User: Let's settle what we're comparing before we judge any change. What are the two sequences?

Expert: The target is an S24/S26 family peptidase from Bacillota, possibly one domain of it. The binder is an antibody Fv, a heavy-chain and a light-chain variable domain, each numbered sequentially from its own first residue.
Target sequence: MKQTGNIEQCLKDMGFAVVPISGTSMWPLLKEGKSQVQLVSGRTKQLKKGDIVLYRRKDGTLVLHRIIKIVKNNTYLVCGDHQWKSEEQIREDQILAAAQGFFINGRYIDEKIWWYRLYQKIWNGNLTIRRCCLAFLRLTGLEKKSLK
Starting binder: VH: EVQLQESGPSLVKPSQTLSLTCSVTGDSVTRNVWSWIRKFPGNKLEYMGYISYKGSTYYHPSLKSRISITRDTSKNQYYLQLNSVTTEDTATYYCASTTGDVWGAGTTVTVSS VL: DIVLTQSPATLSVTPGDSVSLSCRASQSIDLILHWYQQKSHESPRLLIKYASALESGIPSRFSGSGSGTDFTLSINSVETEDFGMYFCQQIYTREFTFGGGTKLEIK

This is the structural model for those sequences.
């Protein structure tokens, strides 16, 4: 059983997995084809605002997004870093794992490192500010250059 | 702070069962994946197996007919049983988190007549 | 099964030397490799996670590199407390195989 194989089975059997990033929803932190994320099964870590989680949507799709808000009845509001519209009513039982670290530019970055904590606070603090930042990056061409 | 402590006999006779206990403090035995690892004379490490947070187990194929890993959630302990030991099972036995960041002090077990 | 081959088996150096220890996997394991140090009469100590990430509390003179099948642990300016055994471990498959080890000893 390979860590980069069946994600669900790896998490079930070993309690952790390393998965490649697919899509652009976690840009600018995580880039398709360049970044990977280290996931730990959801019961080894208490979930909090700002955590990145792997969850299963109703249609069976696995999605990796950030917790924006914890609401009553252990439900979560999540949003990809490249987005400003949140996905509501994510239940705890839909969450398979949370990120503990990232592989960026061939290096492992622990979630506790100071610049990530700063990024997490700034980027996750206000979706309106994020929307403005994304518009600026789009207008200047920096988003397009980075996504290439 | 998570701490692991091995306990059990230091001398076991051939053909007997080796039984070791790992006591976990600072974490719940059900909230991590816990390993048994041994170091032979000659400084070779062998990964023996694990017990996952949901209780499923993995055993190294060379040991799977003889090994059992179990746990007791009320005592916050997990255990190693190794049946039908020989002198080749003489080693220092460690409990550890599967992520490798926490290790017990190790317990040396000699298999001898 | 994945076999990890560490070389050299023994490395004799003078404190202050810089050294590199090799770990080669029999098949690609991506970046999913840890490095451990074990001094005499001590438990193994995690040094490097996922090929290159320094574990908390480990001196910056230690570094790791490599991917796929070839991995290197480097020690810049070896200190007297660095002598002992060094092991790589793959966690790509659930066998969690260790390498045979490299003994770092004083010349």
């Amino acid at each position: 059983m390979k860590q980069t194989g069946n994600i669900e089975q790896c998490l079930k059997d070993m309690g952790f997995a390393v998965v490649p990033i697919s899509g652009t929803s976690m840009w600018p932190l995580l880039k398709e084809g360049k970044s990977q994320v280290q996931l730990v099964s959801g019961r080894t870590k208490q979930l909090k605002k700002g955590d990145i989680v792997l969850y299963r949507r109703k249609d069976g799709t696995l999605v990796l997004h950030r917790i924006i808000k914890i609401v009553k009845n252990n439900t979560y509001l999540v949003c990809g870093d490249h987005q400003w519209k949140s996905e509501e009513q994510i239940r705890e039982d839909q969450i398979l794992a949370a990120a503990q670290g990232f592989f960026i530019n061939g290096r492992y970055i622990d979630e506790k490192i100071w610049w990530y904590r700063l990024y997490q606070k700034i980027w996750n603090g206000n979706l309106t500010i994020r929307r403005c930042c994304l518009a600026f990056l789009r207008l200047t061409g920096l988003e397009k250059k980075s996504l290439k | 702070e998570v701490q692991l402590q091995e306990s059990g006999p230091s001398l076991v006779k051939p053909s007997q069962t080796l039984s070791l206990t790992c006591s976990v403090t600072g974490d719940s035995v059900t909230r991590n994946v816990w390993s048994w690892i041994r170091k032979f004379p000659g400084n070779k490490l062998e990964y023996m197996g694990y017990i996952s947070y949901k209780g499923s187990t993995y055993y190294h194929p060379s040991l799977k007919s003889r090994i059992s890993i179990t746990r007791d959630t009320s005592k916050n302990q997990y255990y190693l049983q190794l049946n039908s030991v020989t002198t080749e099972d003489t080693a220092t036995y460690y409990c550890a988190s599967t992520t490798g960041d926490v290790w017990g002090a190790g317990t040396t077990v000699t298999v001898s007549s | 099964d994945i076999v990890l081959t560490q070389s050299p088996a023994t490395l004799s150096v003078t404190p202050g030397d810089s050294v590199s220890l090799s770990c080669r996997a029999s098949q690609s394991i991506d970046l999913i490799l840890h490095w451990y140090q074990q001094k005499s009469h001590e438990s193994p100590r995690l040094l490097i996670k996922y090929a290159s990430a320094l574990e908390s509390g480990i001196p910056s003179r230690f570094s790791g590199s490599g991917s796929g099948t070839d991995f290197t642990l480097s020690i810049n300016s070896v200190e007297t407390e660095d002598f002992g055994m060094y092991f790589c471990q793959q966690i790509y498959t659930r066998e969690f195989t260790f390498g045979g080890g490299t003994k770092l000893e004083i010349k």

User: Where does the binder sit, and how far can I trust what you tell me?

Expert: It covers a patch built from the target's first few residues, the stretch from L11 to V18, the strand and turn from Q38 to T44, and the segment from F103 to D110. The patch mixes greasy side chains (M14, F16, V18, F103), an aromatic (Y108) and charges (K2, D13, R43, D110). Heavy-chain CDR-H2 and CDR-H3 meet D13, M14, F16 and S41, while the light chain covers much of the rest. All of this is computed, not measured: the structures are models, and each change in binding reflects how a structure prediction model rates that variant's interface. Whether any design really binds is unknown.

User: Start with light-chain Y50 in CDR-L2. It hydrogen-bonds to the target's Q38 and packs against Q38, F103 and Y108. I'm tempted to drop Y50V from the panel. Would that mean missing a better binder?

Expert: No, drop it; predicted binding declines, and the starting design remains the incumbent. The model gives V50 no contact it is sure of. Valine has neither the ring nor the hydroxyl of tyrosine, which probably leaves F103 and Y108 poorly covered.

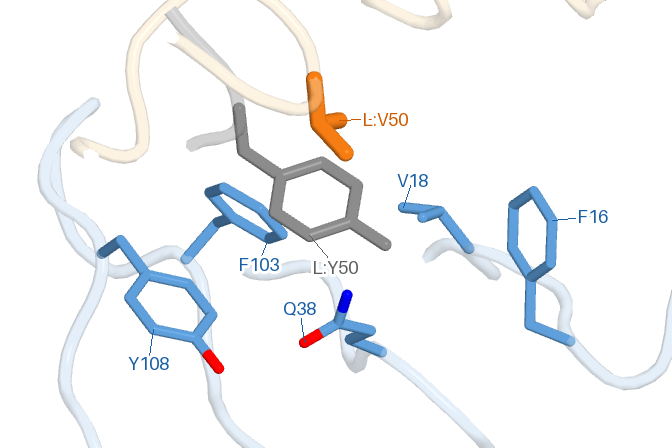
Close-up of light-chain Y50V, with the old side chain in gray, the new one in orange and target residues F16, V18, Q38, F103 and Y108 in blue. Here and below, any dashes link polar atoms that lie close in one sampled model; only those that persist from model to model count as bonds in the text.

User: Two positions along, light-chain S52 only grazes the target's G106, R107 and Y108. Is S52N an upgrade over the incumbent for binding?

Expert: Yes, it's a predicted upgrade, and S52N is carried forward into the new incumbent. N52's side chain now hydrogen-bonds to the backbone of G106 and Y108. Asparagine is longer than serine and carries a polar amide, which likely lets it hold a strand that serine only brushed.

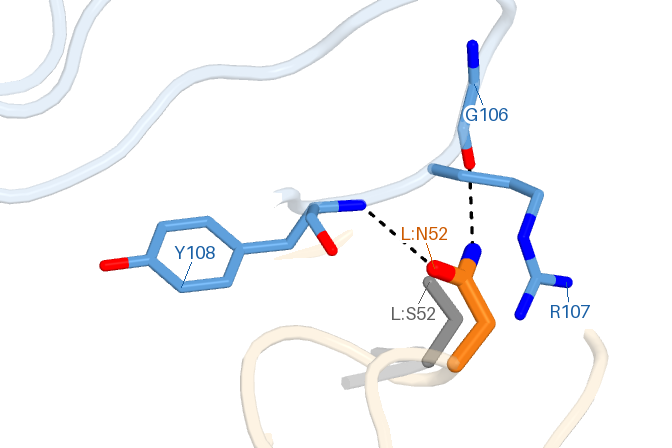
Close-up of light-chain S52N beside target residues G106, R107 and Y108.

User: Now CDR-L1. Light-chain D30 has just a glancing contact with the target's Q36. Does D30L hurt or help binding to the target?

Expert: It hurts, according to the prediction, so D30 stays. L30 merely skims T4, and neighboring light-chain I32 loses its packing on Q3. Leucine seems to give up a charge at the rim without finding a greasy surface to cover in return.

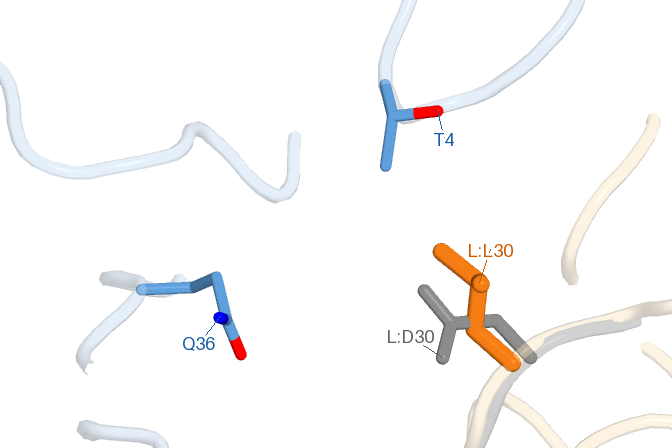
Close-up of light-chain D30L with target residues T4 and Q36.

User: What about a different greasy residue there, paired with a change in CDR-L3? Light-chain Y92 packs on the target's K2 and shares a backbone-to-backbone hydrogen bond with Q3. Explain what D30I+Y92R does to binding.

Expert: It impairs predicted binding, and the incumbent is unchanged. Neither new side chain is placed with confidence. Arginine would bring a positive charge to the spot where tyrosine covered the positively charged K2, a plausible source of trouble. Still, the two substitutions came together, so the loss can't be pinned on either.

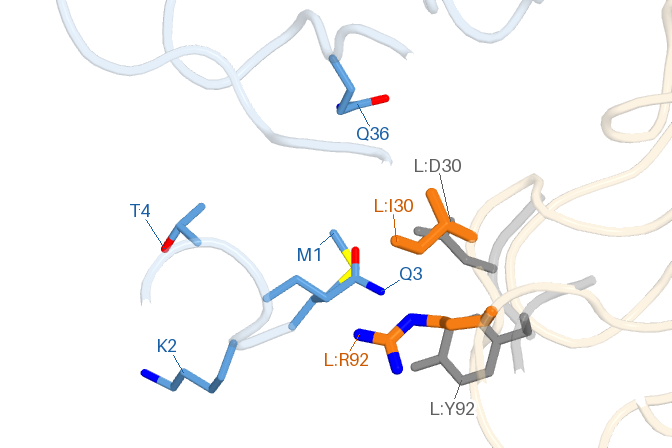
Close-up of light-chain D30I+Y92R with target residues M1, K2, Q3, T4 and Q36.

User: Over to the heavy chain. R31 in CDR-H1 hovers near the target's G42, R43, K45 and Q46 without a firm contact. We are deciding which designs to keep, so should the R31N variant bind worse than the incumbent?

Expert: No, about the same is expected, so the incumbent keeps R31. N31 comes near R43 and little else. Arginine was facing positively charged neighbors with no firm hold on them, so there was probably little to lose.

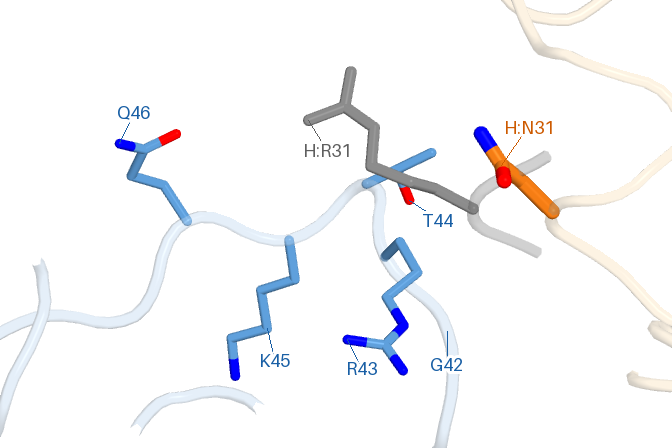
Close-up of heavy-chain R31N with target residues G42, R43, T44, K45 and Q46.

User: Back to the light chain for a pair. I32 in CDR-L1 packs on the target's Q3, and A53 in CDR-L2 packs on Y108. Gain, loss or no change from I32T+A53T?

Expert: A loss, and a large one in the predictions; the incumbent stands. The model is unsure where either threonine goes. Threonine is smaller and more polar than isoleucine, so weaker greasy packing at position 32 may contribute, but this design can't separate the two substitutions.

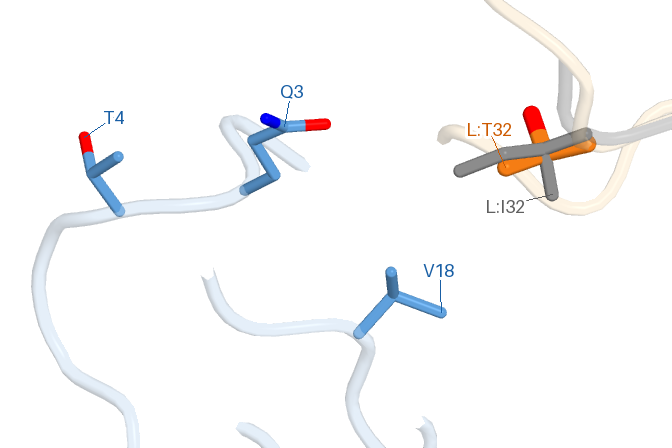
Close-up of light-chain I32T, one of the paired substitutions, with target residues Q3, T4 and V18.

User: Light-chain L31, next door, packs on the target's F103 and G106. I'm tempted to drop L31V as too timid a change. Would that mean missing a better binder?

Expert: No, drop it; predicted binding falls a long way, and L31 stays. V31 has no dependable contact in the model. Valine is shorter than leucine, so it probably can't fill the space against F103 as well.

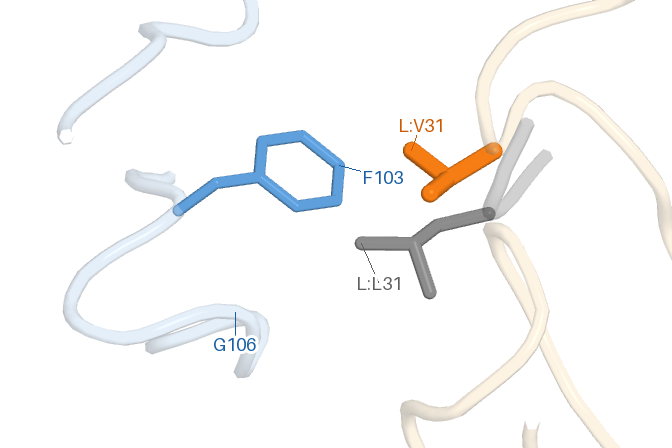
Close-up of light-chain L31V with target residues F103 and G106.

User: Take light-chain A53 alone, then. It packs on the target's Y108, and glycine would remove its side chain altogether. Is A53G an upgrade over the incumbent?

Expert: Yes, a predicted upgrade, so A53G joins S52N in the new incumbent. The contacts don't explain it: G53 only brushes Y108, less than alanine did. One possibility is that the loop benefits from glycine's small size or flexibility.

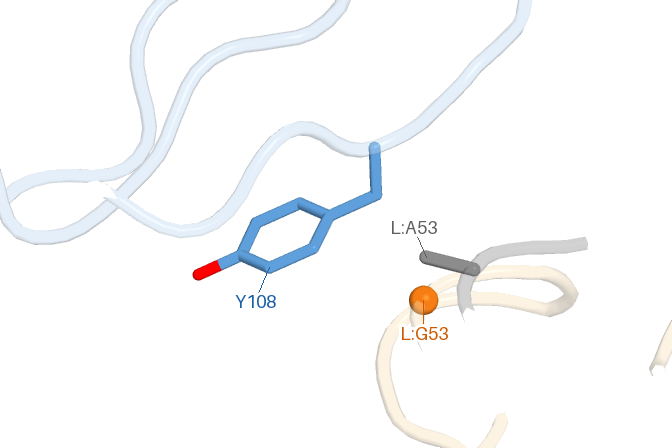
Close-up of light-chain A53G with target residue Y108.

User: If G53 hardly touches Y108, a large aromatic might use that space. Does G53Y hurt or help?

Expert: It hurts, by the model's reckoning, and G53 is retained. Y53 does pack on Y108, I109 and D110, so this design gains contact and still ranks lower. The likeliest reading is that a bulky side chain fits poorly here, whatever it touches.

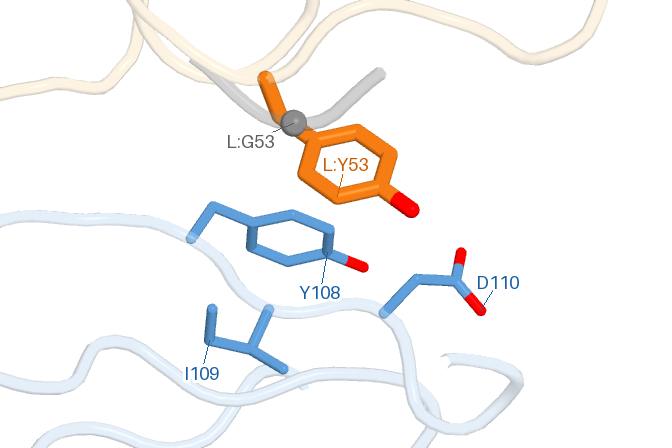
Close-up of light-chain G53Y with target residues Y108, I109 and D110.

User: Now a pair in heavy-chain CDR-H2. Y53 hydrogen-bonds to the target's S41 and packs on S41 and R43, while K54 has no steady contact. Explain what Y53L+K54E does to binding.

Expert: It enhances predicted binding, and both substitutions enter the new incumbent. L53 packs on T44 instead, and E54 comes loosely near R43. Nearby, heavy-chain T30 gains a backbone hydrogen bond to R43 and S52 packs on D13, though heavy-chain Y50 loses its hydrogen bond to D13's backbone. Swapping a positive for a negative charge near R43 may help, but the pair was never split, so neither substitution earns the credit alone.

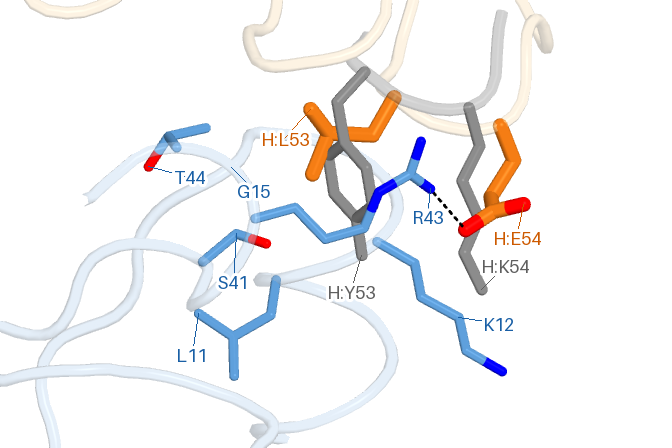
Close-up of heavy-chain Y53L+K54E with target residues L11, K12, G15, S41, R43 and T44.

User: In this incumbent, heavy-chain R31 does have a hold: its side chain hydrogen-bonds to the backbone of the target's R43. Light-chain Y92 still covers K2 and pairs with Q3 through the backbone. Should heavy-chain R31S plus light-chain Y92W bind worse than the incumbent?

Expert: Yes, worse is the prediction, and the incumbent is unchanged. S31 only grazes G42. W92 keeps the backbone pairing with Q3 but packs on T4 rather than K2. Heavy-chain T30 and L53 lose their contacts with R43 and T44, and light-chain Y50 loses a hydrogen bond to Q3. Serine is too short to replace arginine's reach, which may be part of it, but the tryptophan arrived at the same time.

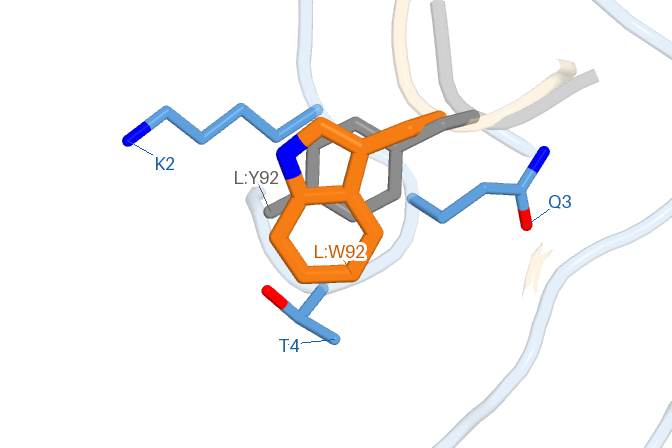
Close-up of light-chain Y92W, one of the paired substitutions, with target residues K2, Q3 and T4.

User: Light-chain K49 is a framework residue, yet it packs on the target's Y108 and forms a salt bridge with D110. Gain, loss or no change from K49I?

Expert: A loss is predicted, so K49 stays. I49 still packs on Y108, but the salt bridge is gone, and so is light-chain Y50's hydrogen bond to Q3. Isoleucine has no charge to offer D110, which probably accounts for much of the drop.

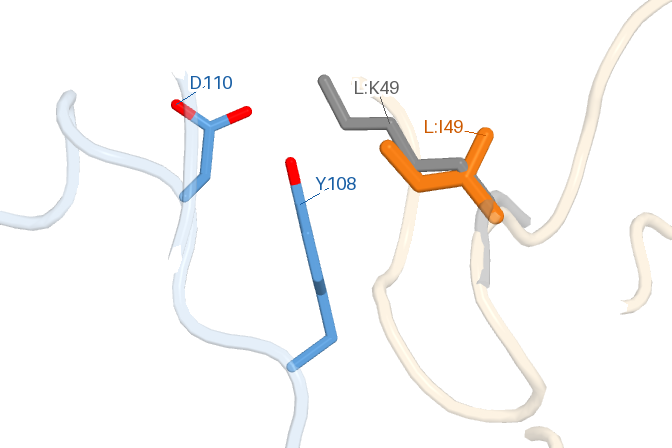
Close-up of light-chain K49I with target residues Y108 and D110.

User: Another pair. Heavy-chain T30 makes its backbone hydrogen bond to the target's R43. Light-chain Y50 now hydrogen-bonds to Q3 and packs on Q38, F103 and Y108. I'm tempted to drop heavy-chain T30L plus light-chain Y50Q. Would I miss a better binder?

Expert: No, leave it out; binding is predicted to decline, and the incumbent holds. L30 keeps the backbone bond to R43. Q50 still packs on F103 and Y108 but loses Q3 and Q38. Glutamine has no aromatic ring, a likely handicap beside F103 and Y108, though T30L can't be ruled out as a contributor.

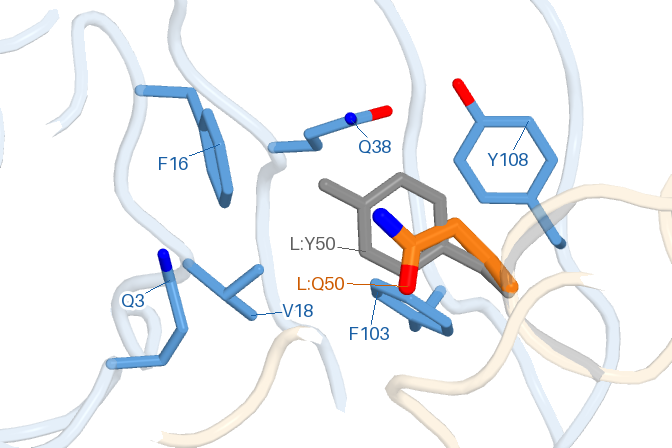
Close-up of light-chain Y50Q, one of the paired substitutions, with target residues Q3, F16, V18, Q38, F103 and Y108.

User: In CDR-H3, heavy-chain T98 hydrogen-bonds through its side chain to the backbone of the target's M14. Is T98N an upgrade?

Expert: No, it's a sideways move in the predictions, and the incumbent keeps T98. N98 preserves the hydrogen bond to M14's backbone and adds packing on F16. Both side chains are small and polar, which probably makes them near-equivalents here; the extra packing brings no visible benefit.

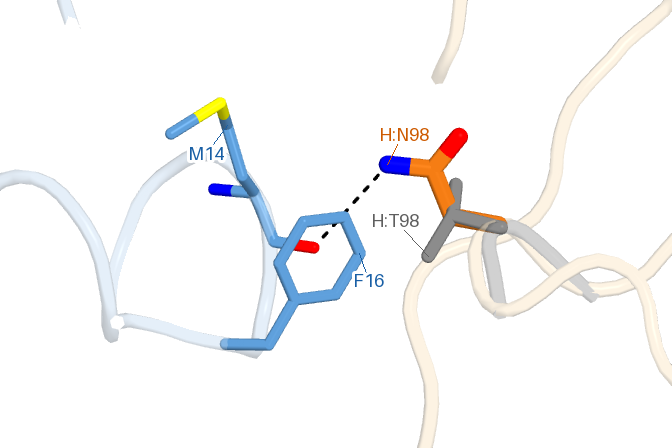
Close-up of heavy-chain T98N with target residues M14 and F16.

User: Heavy-chain Y50 in CDR-H2 packs on the target's D13 and M14. Does Y50F hurt or help?

Expert: Neither, as far as the model can tell, so Y50 stays. F50 packs on the same two residues. In this incumbent tyrosine's hydroxyl makes no hydrogen bond to the target, so removing it probably costs little. Light-chain Y50 and I91 do lose hydrogen bonds to Q3, and the contacts don't show why that goes unpunished.

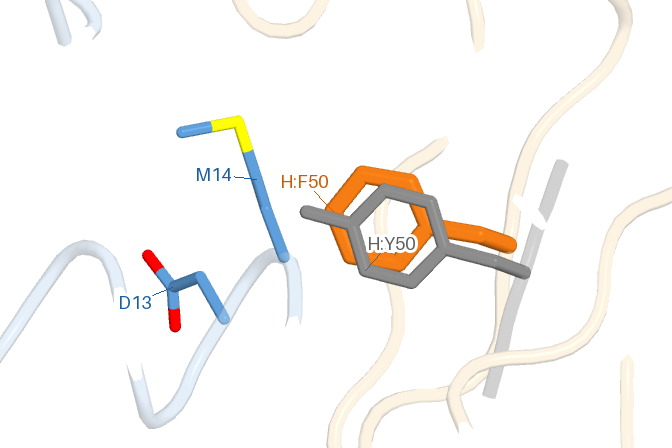
Close-up of heavy-chain Y50F with target residues D13 and M14.

User: Light-chain I32 now packs on both Q3 and V18 of the target, with the positively charged K2 not far off. Explain what I32E does to binding.

Expert: It impairs predicted binding, and I32 is kept. The glutamate is far from idle: it hydrogen-bonds to the backbone of M1 and K2 and packs on M1, while light-chain D30 gains a salt bridge with K2. In exchange, the packing on Q3 and V18 goes, as do light-chain Y50's and I91's hydrogen bonds to Q3 and Y92's packing on K2. A charged side chain is probably a poor substitute for a greasy one beside V18.

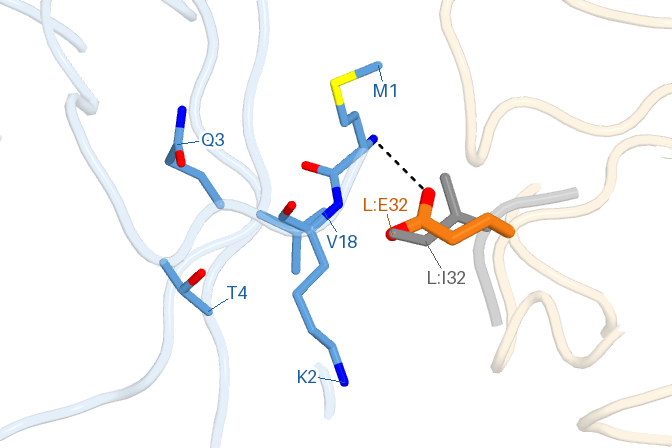
Close-up of light-chain I32E with target residues M1, K2, Q3, T4 and V18.

User: So which design comes out on top?

Expert: The one carrying light-chain S52N and A53G with heavy-chain Y53L+K54E. It is predicted to bind far better than the starting design.
Best design: VH: EVQLQESGPSLVKPSQTLSLTCSVTGDSVTRNVWSWIRKFPGNKLEYMGYISLEGSTYYHPSLKSRISITRDTSKNQYYLQLNSVTTEDTATYYCASTTGDVWGAGTTVTVSS VL: DIVLTQSPATLSVTPGDSVSLSCRASQSIDLILHWYQQKSHESPRLLIKYANGLESGIPSRFSGSGSGTDFTLSINSVETEDFGMYFCQQIYTREFTFGGGTKLEIK

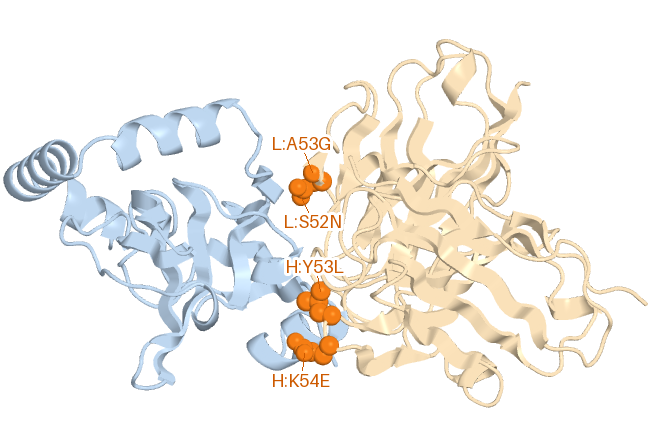
The whole complex, with the target in pale blue, the binder in pale orange and the side chains that differ from the start as orange spheres.

User: What does this target want from a binder, then?

Expert: The predictions favor a light chain that puts greasy and aromatic side chains over the target's own. Leucine at 31 faces F103, and even valine costs a lot. Isoleucine at 32 covers Q3 and V18; glutamate loses ground there, and threonine did too, though alongside A53T. Tyrosine at 50 suits F103 and Y108: valine is worse by itself, glutamine in a pair.

Around that core, polar groups matter where they have a partner. Lysine at light-chain 49 answers D110, and asparagine at 52 grips the backbone of G106 and Y108. Position 53 favors glycine over alanine and tyrosine. Aspartate at 30 is preferred to leucine, for reasons the contacts only partly show. Tyrosine at 92 looks worth keeping, but both replacements were tested in pairs, so that is tentative.

On the heavy chain, leucine at 53 with glutamate at 54 is favored near T44 and R43, as a pair. Position 50 accepts tyrosine or phenylalanine against D13 and M14, and 98 accepts threonine or asparagine near M14 and F16. Arginine at 31 could become asparagine at no cost before the CDR-H2 pair changed; afterwards it gained a hydrogen bond, and serine was tried only alongside Y92W, so keeping arginine is the cautious choice.

What to avoid, on these predictions, is trimming the greasy light-chain core, removing the charge that meets D110, or adding bulk at light-chain 53. Nor should new contacts be taken as proof of improvement: G53Y and I32E both gained some and still ranked lower.